Biochemist: The target is regulator of ribonuclease activity B from Psychromonas ingrahamii: MEKALSLEELLAEYREETEEIVEAILEDGSNPDAVYMIEHHLSCTDFDVLEKAAIACFKKGYEVTDPEECELEDGSIILSFDVTVEMNLDEEAIMEDIEKLVVLAQSFSIDYDGWGTYPEE

The starting binder is an antibody Fv, numbered sequentially along each chain: VH: QVQLVQSGAEVKKPGASVKVSCKGSGYKFTRNIYHWVRQAPGQRLEWIGEIRSYNRIVKYNQKFKGRVTLTVDISASTAYMELSSLRSEDTAVYYCARTAPYSPYIVAIWGQGTLVTVSS VL: DVVMTQSPLSLPVTPGEPASISCRSSQSLLDSNGYNFLNWYLQKPGQSPQLLIYGASYRASGVPDRFSGSGSGTDFTLKISRVEAEDVGVYYCMQLNRKSATFGQGTKVEIK

Predicted structure:
Amino acid sequence: MEKALSLEELLAEYREETEEIVEAILEDGSNPDAVYMIEHHLSCTDFDVLEKAAIACFKKGYEVTDPEECELEDGSIILSFDVTVEMNLDEEAIMEDIEKLVVLAQSFSIDYDGWGTYPEE
Amino acid sequence: QVQLVQSGAEVKKPGASVKVSCKGSGYKFTRNIYHWVRQAPGQRLEWIGEIRSYNRIVKYNQKFKGRVTLTVDISASTAYMELSSLRSEDTAVYYCARTAPYSPYIVAIWGQGTLVTVSS
Amino acid sequence: DVVMTQSPLSLPVTPGEPASISCRSSQSLLDSNGYNFLNWYLQKPGQSPQLLIYGASYRASGVPDRFSGSGSGTDFTLKISRVEAEDVGVYYCMQLNRKSATFGQGTKVEIK
Repeated sequence: MEKALSLEELLAEYREETEEIVEAILEDGSNPDAVYMIEHHLSCTDFDVLEKAAIACFKKGYEVTDPEECELEDGSIILSFDVTVEMNLDEEAIMEDIEKLVVLAQSFSIDYDGWGTYPEE
Repeated sequence: QVQLVQSGAEVKKPGASVKVSCKGSGYKFTRNIYHWVRQAPGQRLEWIGEIRSYNRIVKYNQKFKGRVTLTVDISASTAYMELSSLRSEDTAVYYCARTAPYSPYIVAIWGQGTLVTVSS
Repeated sequence: DVVMTQSPLSLPVTPGEPASISCRSSQSLLDSNGYNFLNWYLQKPGQSPQLLIYGASYRASGVPDRFSGSGSGTDFTLKISRVEAEDVGVYYCMQLNRKSATFGQGTKVEIK
């Protein structure tokens, strides 16, 4: 039986993953000095809770997408939104946002699903 | 080194179901999106759907909605596509594909394909 | 639904000469951040598709310099500056947004 991860352990896993993602971007020959759009994914089954979480993100100065309904593999419905941030490819800056969003997600009992990115022109 | 290895060819009768597996290895799979694409003989590539491994969100081409089910088994690093109520026009090579680890918009890595033949 | 239309559908080429393939989308693929949700693939005979270009113009790792992509919104072009024998196969454009993915009909490139 696996033990639930502490906040410290969870953030360590995200840091390792972030290092791997940044390395993969650079190995693909992407410009390390470009501006990237970082999309942090959050989800929840309860619309009122997710909406309050999205408002909380907005009040902290983040850009937030409109929540949308998504289907899960079992046919049930989940709701998600993204927090989007433009920044240079900076692991520590990315981790600062991850920590804030993981803590926020825990306080609202919603899920932080990780992040993805693409370069801007 | 990221690889996607699919299950072997299948021969099915009309009305049956088929479940194709796609085993991944290499980079961590918790942030990946698996796509399923098919190609009937002499035809274009046709998108079937996608499943996000980290939150199990699925999206289907409406053409297949109701007949296709996409699932993932994280502990086995395997994605599955099940297509039911098979017809002869479902004869195709079925590919799984995966996004690059850093972007949900870059479908970069493809499996070798699985031939599914539907005949009486 | 987004419709992707390629032209030409068949493109016989002489090795060493340039080639150009057009792809049009029924809806704009440009997002508010300037990214185009458009990828290009090559499927060589008997093989799985391989990624050439993503985001309309970004060359995938390991793809030779002779491949380039351009365009924005609804009109996109893949160019091969000097076609080589190994470039034969079927080229597909694909849109992939947050909701769905759609392939063009494919352009068969072959040596004449």

Where do they meet?

Structural biologist: On an acidic surface. I'll label binder residues VH or VL and leave the target's unlabelled. CDR-H1 and CDR-H3 lie along the helix spanning E13 to D28, CDR-H2 pairs with the backbone at E71 and E73, and VL covers the loop around Y118. Every structure and binding effect here is computed, not measured.

Biochemist: How does the first variant, VL N33Y, bind compared with the start?

Structural biologist: It is predicted to bind about as tightly. In CDR-L1, asparagine rests against M37 and E120 and hydrogen-bonds to Y118. Tyrosine keeps M37 but bonds to T84 instead, apparently an even trade. The start remains the current lead.

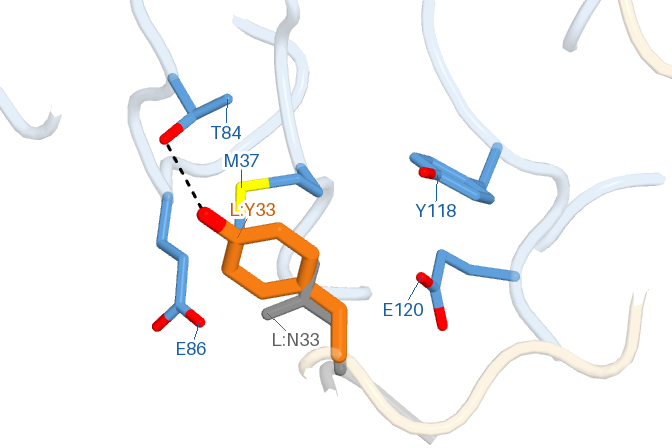
VL N33Y, with the old side chain gray, the new one orange, and target residues including M37, T84 and Y118 blue. These views use one predicted model apiece and draw its polar contacts as dashes; the text follows the consensus of the predictions, so the two can differ.

Biochemist: Does VH Y27N with VH Y102S gain or lose affinity?

Structural biologist: It probably loses predicted affinity, so the current lead stays. VH Y102 in CDR-H3 lies against A24, I25 and D28, hydrogen-bonds to D28 and pairs with the T117 backbone. Serine offers only a hydrogen bond to S30. VH N27 in CDR-H1 merely grazes A24, so I suspect the missing ring, though neither mutation is isolated.

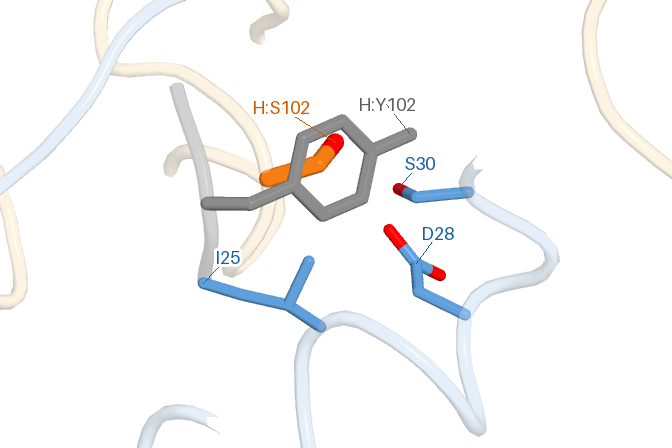
VH Y102S near target I25, D28 and S30, with the old binder laid onto the new pose.

Biochemist: Would VH I57W with VH Y105N make the binder better?

Structural biologist: Probably not; it looks worse in the prediction. Tryptophan in CDR-H2 adds L72 to isoleucine's contacts with C70 and I78. In CDR-H3, asparagine trades tyrosine's packing and E39 hydrogen bond for a bond to Y118. The pose shifts, and CDR-H2 loses bonds to D113 and the E73 backbone. Either mutation could be responsible.

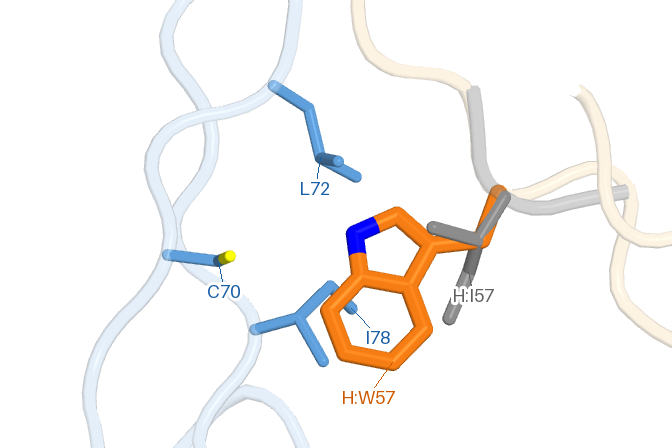
VH I57W beside target C70, L72 and I78, with the old binder laid onto the new pose.

Biochemist: How does the variant with VH S53N and VH V58I bind?

Structural biologist: Probably more weakly than the current lead, as modelled. Both sit in CDR-H2, where VH position 53 has no steady contact either way. Isoleucine keeps valine's backbone bond to E71 but no longer nestles against E71 and L72, and VH R56 loses its salt bridge to E73. The larger side chain may fit this strand less well.

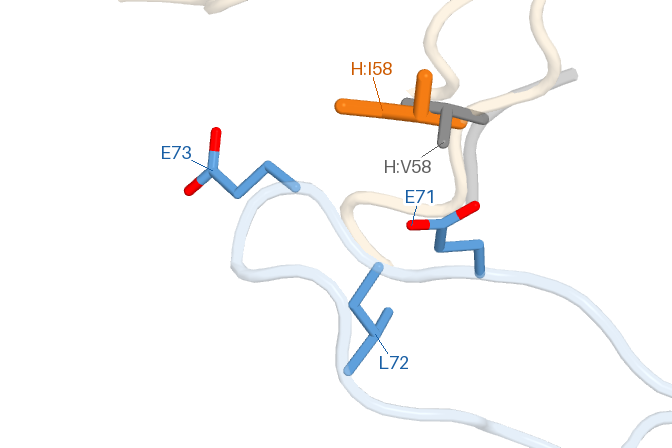
VH V58I beside target E71, L72 and E73.

Biochemist: What happens to affinity with VH Y27H and VL R98Y?

Structural biologist: It is predicted to fall. VL R98 in CDR-L3 forms a salt bridge with E39, whereas tyrosine only brushes E68. VH H27 scarcely reaches E20, and VH R31 loses its bridge to E17. Giving up charge pairs on so acidic a surface is a plausible cost.

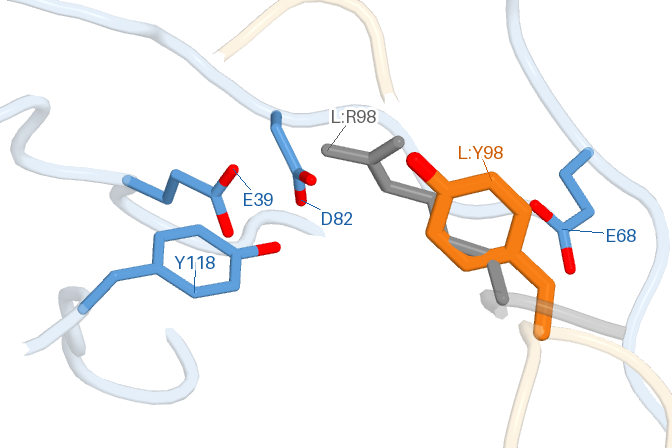
VL R98Y with target E39, E68, D82 and Y118.

Biochemist: Would VH V107I with VH A108K improve the binder?

Structural biologist: Probably, yes; the prediction is better, and this becomes the current lead. Neither CDR-H3 position had a steady target contact. Isoleucine still has none, but lysine reaches D28 to form a salt bridge. That is the likelier explanation, although the mutations come together.

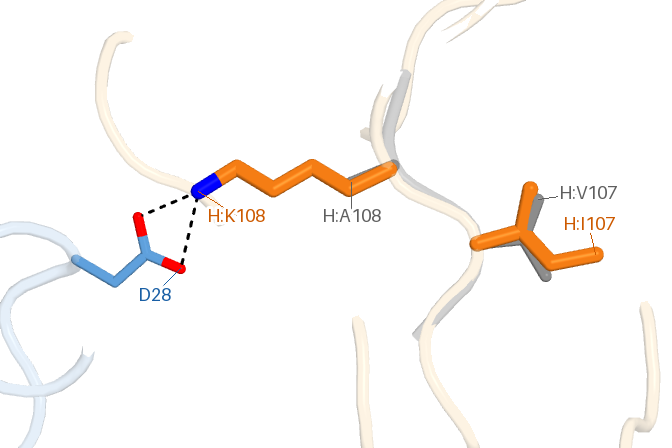
VH A108K and VH V107I with target D28.

Biochemist: How does binding compare with VH R56Y and VH Y102M?

Structural biologist: It is expected to be weaker. VH Y56 keeps the backbone pairing with E73 but forfeits arginine's salt bridge. VH M102 keeps the T117 backbone bond but settles against I21, W115 and G116, abandoning A24, I25 and D28. Backbone bonds alone seem insufficient at one or both positions.

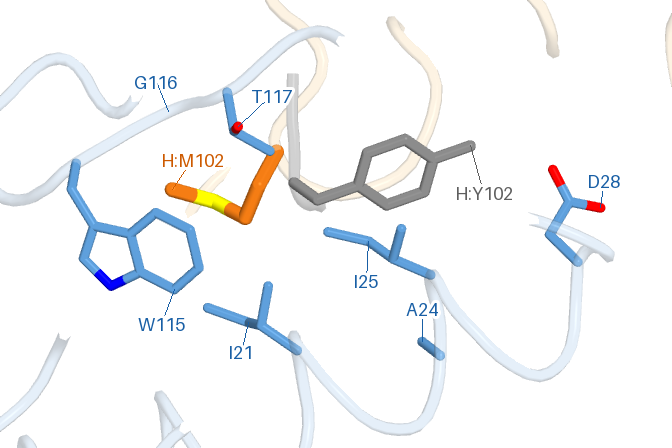
VH Y102M among target I21, A24, I25, D28, W115 and T117.

Biochemist: Does VH T30R with VL Y58R gain or lose affinity?

Structural biologist: It gains predicted affinity, and both mutations join the current lead. In CDR-L2, tyrosine touched P119 and hydrogen-bonded to E121; arginine stays against P119 and bonds to its backbone. VH T30 had no steady contact by this point, and arginine there just reaches E13. Both add positive charge near glutamates, which may matter more than these modest contacts suggest.

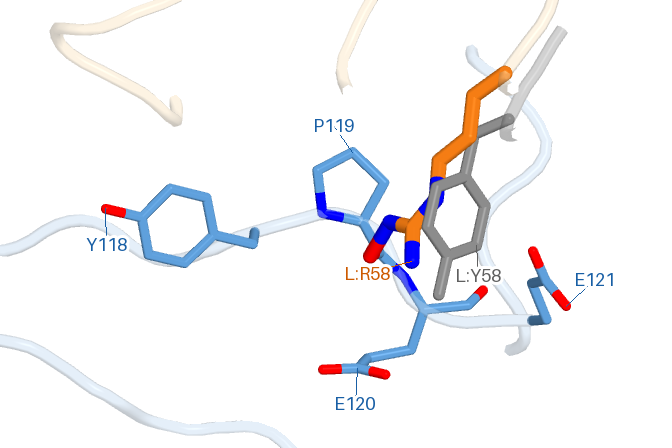
VL Y58R beside target Y118, P119, E120 and E121.

Biochemist: Would VH F29S together with VL N33Y make it better?

Structural biologist: Probably, yes, though the computed gain is slight. Both carry forward. In CDR-H1, phenylalanine leaned on E20; serine touches E17 and bonds to E20 through its backbone. VL Y33 replaces glancing contacts with packing against M37 and Y118, plus hydrogen bonds to E120 and the M37 backbone. VL N33Y alone was neutral earlier, so the gain could reflect the serine or the changed surroundings.

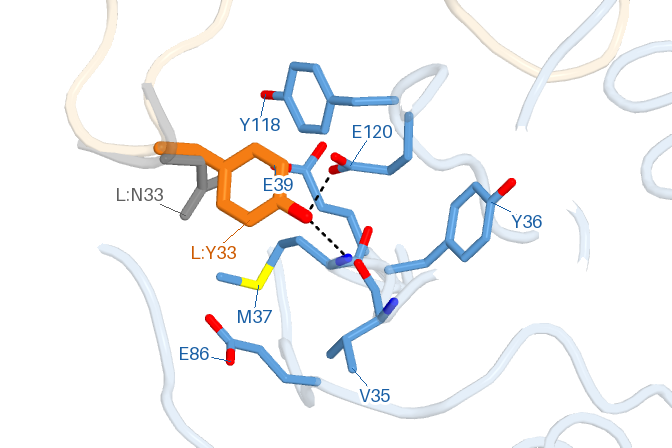
VL N33Y among target M37, E39, Y118 and E120.

Biochemist: How does the next step, VL K99Y with VL A101G, affect binding?

Structural biologist: The variant is modelled to bind much as the current lead does, and isn't kept. Neither CDR-L3 residue engaged the target steadily. Tyrosine now only skims E68, and glycine adds no contact.

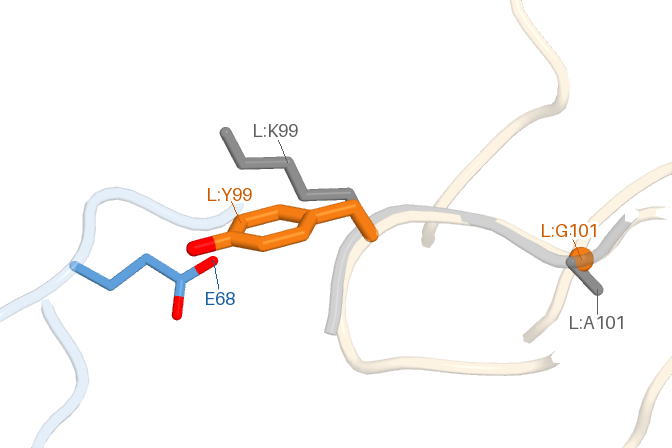
VL K99Y and VL A101G with target E68.

Biochemist: Is affinity gained or lost with VH R31Y and VH P101I?

Structural biologist: Lost, by prediction. VH R31 hydrogen-bonds to Y14 and forms a salt bridge with E17. Tyrosine touches both and extends to I21 and G114, but offers E17 a hydrogen bond without the charge. In CDR-H3, isoleucine adds E20 to proline's contacts with I21 and A24. Broader packing apparently doesn't repay the lost charge pair.

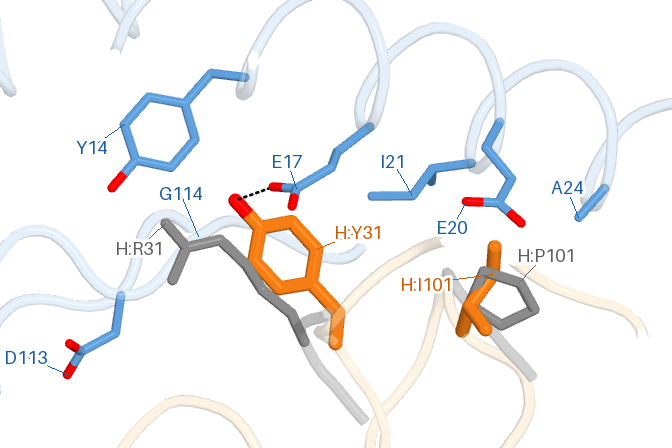
VH R31Y and VH P101I with target Y14, E17, E20, I21 and A24.

Biochemist: Would the reversions VH R30T and VL Y33N make the binder better?

Structural biologist: Probably not; the prediction looks slightly worse. In the current lead VH R30 forms a salt bridge with E13, while threonine barely meets E17. VL N33 makes only marginal contact where tyrosine lay against M37 and Y118. Either loss could explain the small decline.

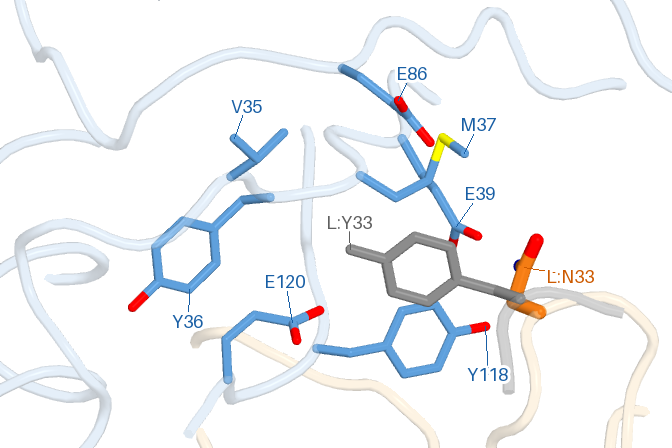
VL Y33N among target M37, E39, Y118 and E120.

Biochemist: How does VH R30T bind when paired with VL R58N?

Structural biologist: More weakly than the current lead, in the prediction. The E13 bridge goes again. VL R58 by now stretches along P119, E120 and E121 and forms a salt bridge with E121; the short, neutral asparagine only touches E121.

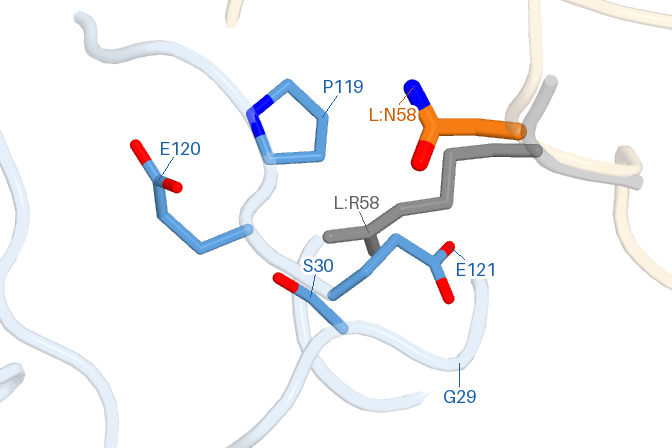
VL R58N near target P119, E120 and E121.

Biochemist: And does VH R30T with VL R58Y gain or lose affinity?

Structural biologist: It loses predicted affinity. Tyrosine also contacts only E121, and both salt bridges disappear, so bulk seems no substitute for charge. VH R30T cost only slightly when paired with VL Y33N, which suggests that VL R58 contributes in its own right.

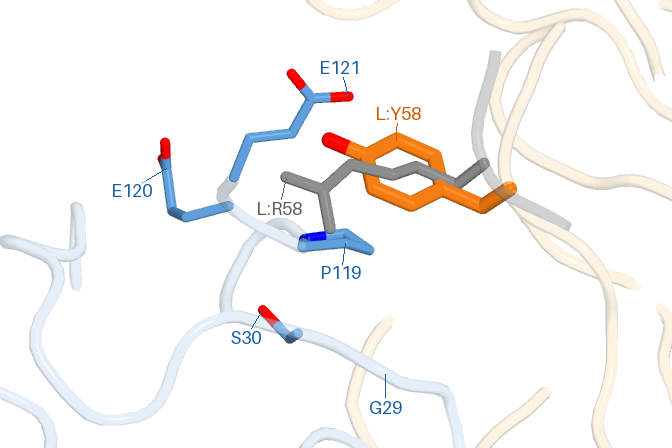
VL R58Y near target P119, E120 and E121.

Biochemist: Would VH P104Q make the binder better?

Structural biologist: Probably, yes; it is predicted to be slightly better and becomes the current lead. This CDR-H3 proline had no steady contact, and glutamine hardly reaches H41. The contacts don't explain the gain, though removing proline might let the loop relax.

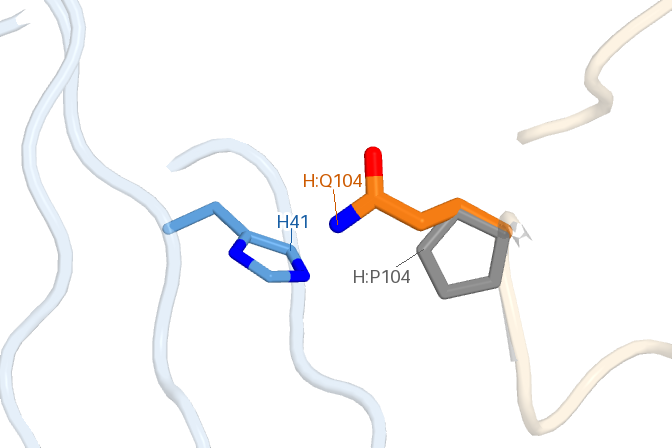
VH P104Q near target H41.

Biochemist: How does the variant with VH K28Y and VH K108R bind?

Structural biologist: It is predicted to bind more weakly. VH K28 bonds to E20 through its backbone, whereas tyrosine only grazes E20 and E27, and neighbouring VH S29 loses its hold on E17 and E20. VH R108 preserves the D28 salt bridge, so I lean toward a disturbed CDR-H1 as the cause.

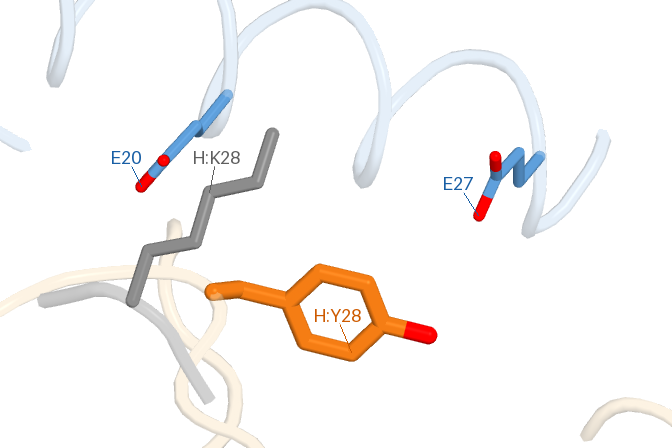
VH K28Y near target E20 and E27, with the old binder laid onto the new pose.

Biochemist: Which design is best overall?

Structural biologist: The one carrying VH F29S, T30R, P104Q, V107I and A108K, with VL N33Y and Y58R. It is predicted to be far better than the start, with a confidently modelled interface: VH: QVQLVQSGAEVKKPGASVKVSCKGSGYKSRRNIYHWVRQAPGQRLEWIGEIRSYNRIVKYNQKFKGRVTLTVDISASTAYMELSSLRSEDTAVYYCARTAPYSQYIIKIWGQGTLVTVSS VL: DVVMTQSPLSLPVTPGEPASISCRSSQSLLDSYGYNFLNWYLQKPGQSPQLLIYGASRRASGVPDRFSGSGSGTDFTLKISRVEAEDVGVYYCMQLNRKSATFGQGTKVEIK

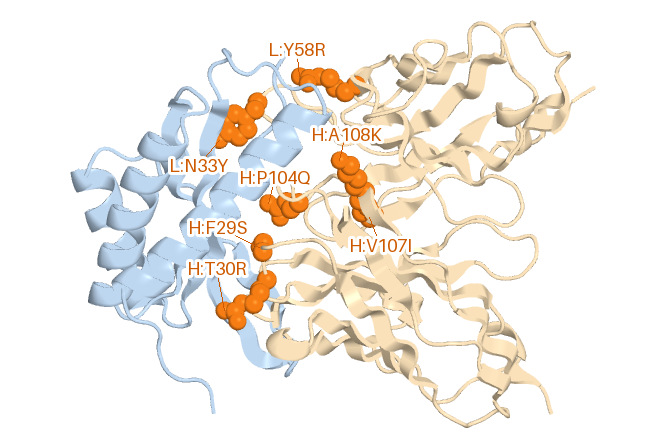
The final complex, with the target pale blue, the binder pale orange and side chains that differ from the start as orange spheres.

Biochemist: So what does this target want from a binder?

Structural biologist: The predictions favor positive side chains facing its acids: VH R30 at E13, VH R31 at E17, VH K108 at D28, VH R56 at E73 and VL R58 at E121. They favor tyrosine at VH 102, spanning the helix and the T117 loop, and, less certainly, at VL 33 against M37 and Y118. Along the strand around E71, they favor keeping the compact hydrophobics VH I57 and VH V58.

They argue against swapping those charged residues for neutral ones, even tyrosines that touch more surface, and against replacing VH Y102 or adding bulk beside the strand. Since most mutations come in pairs, that overall pattern is firmer than the case for any single position.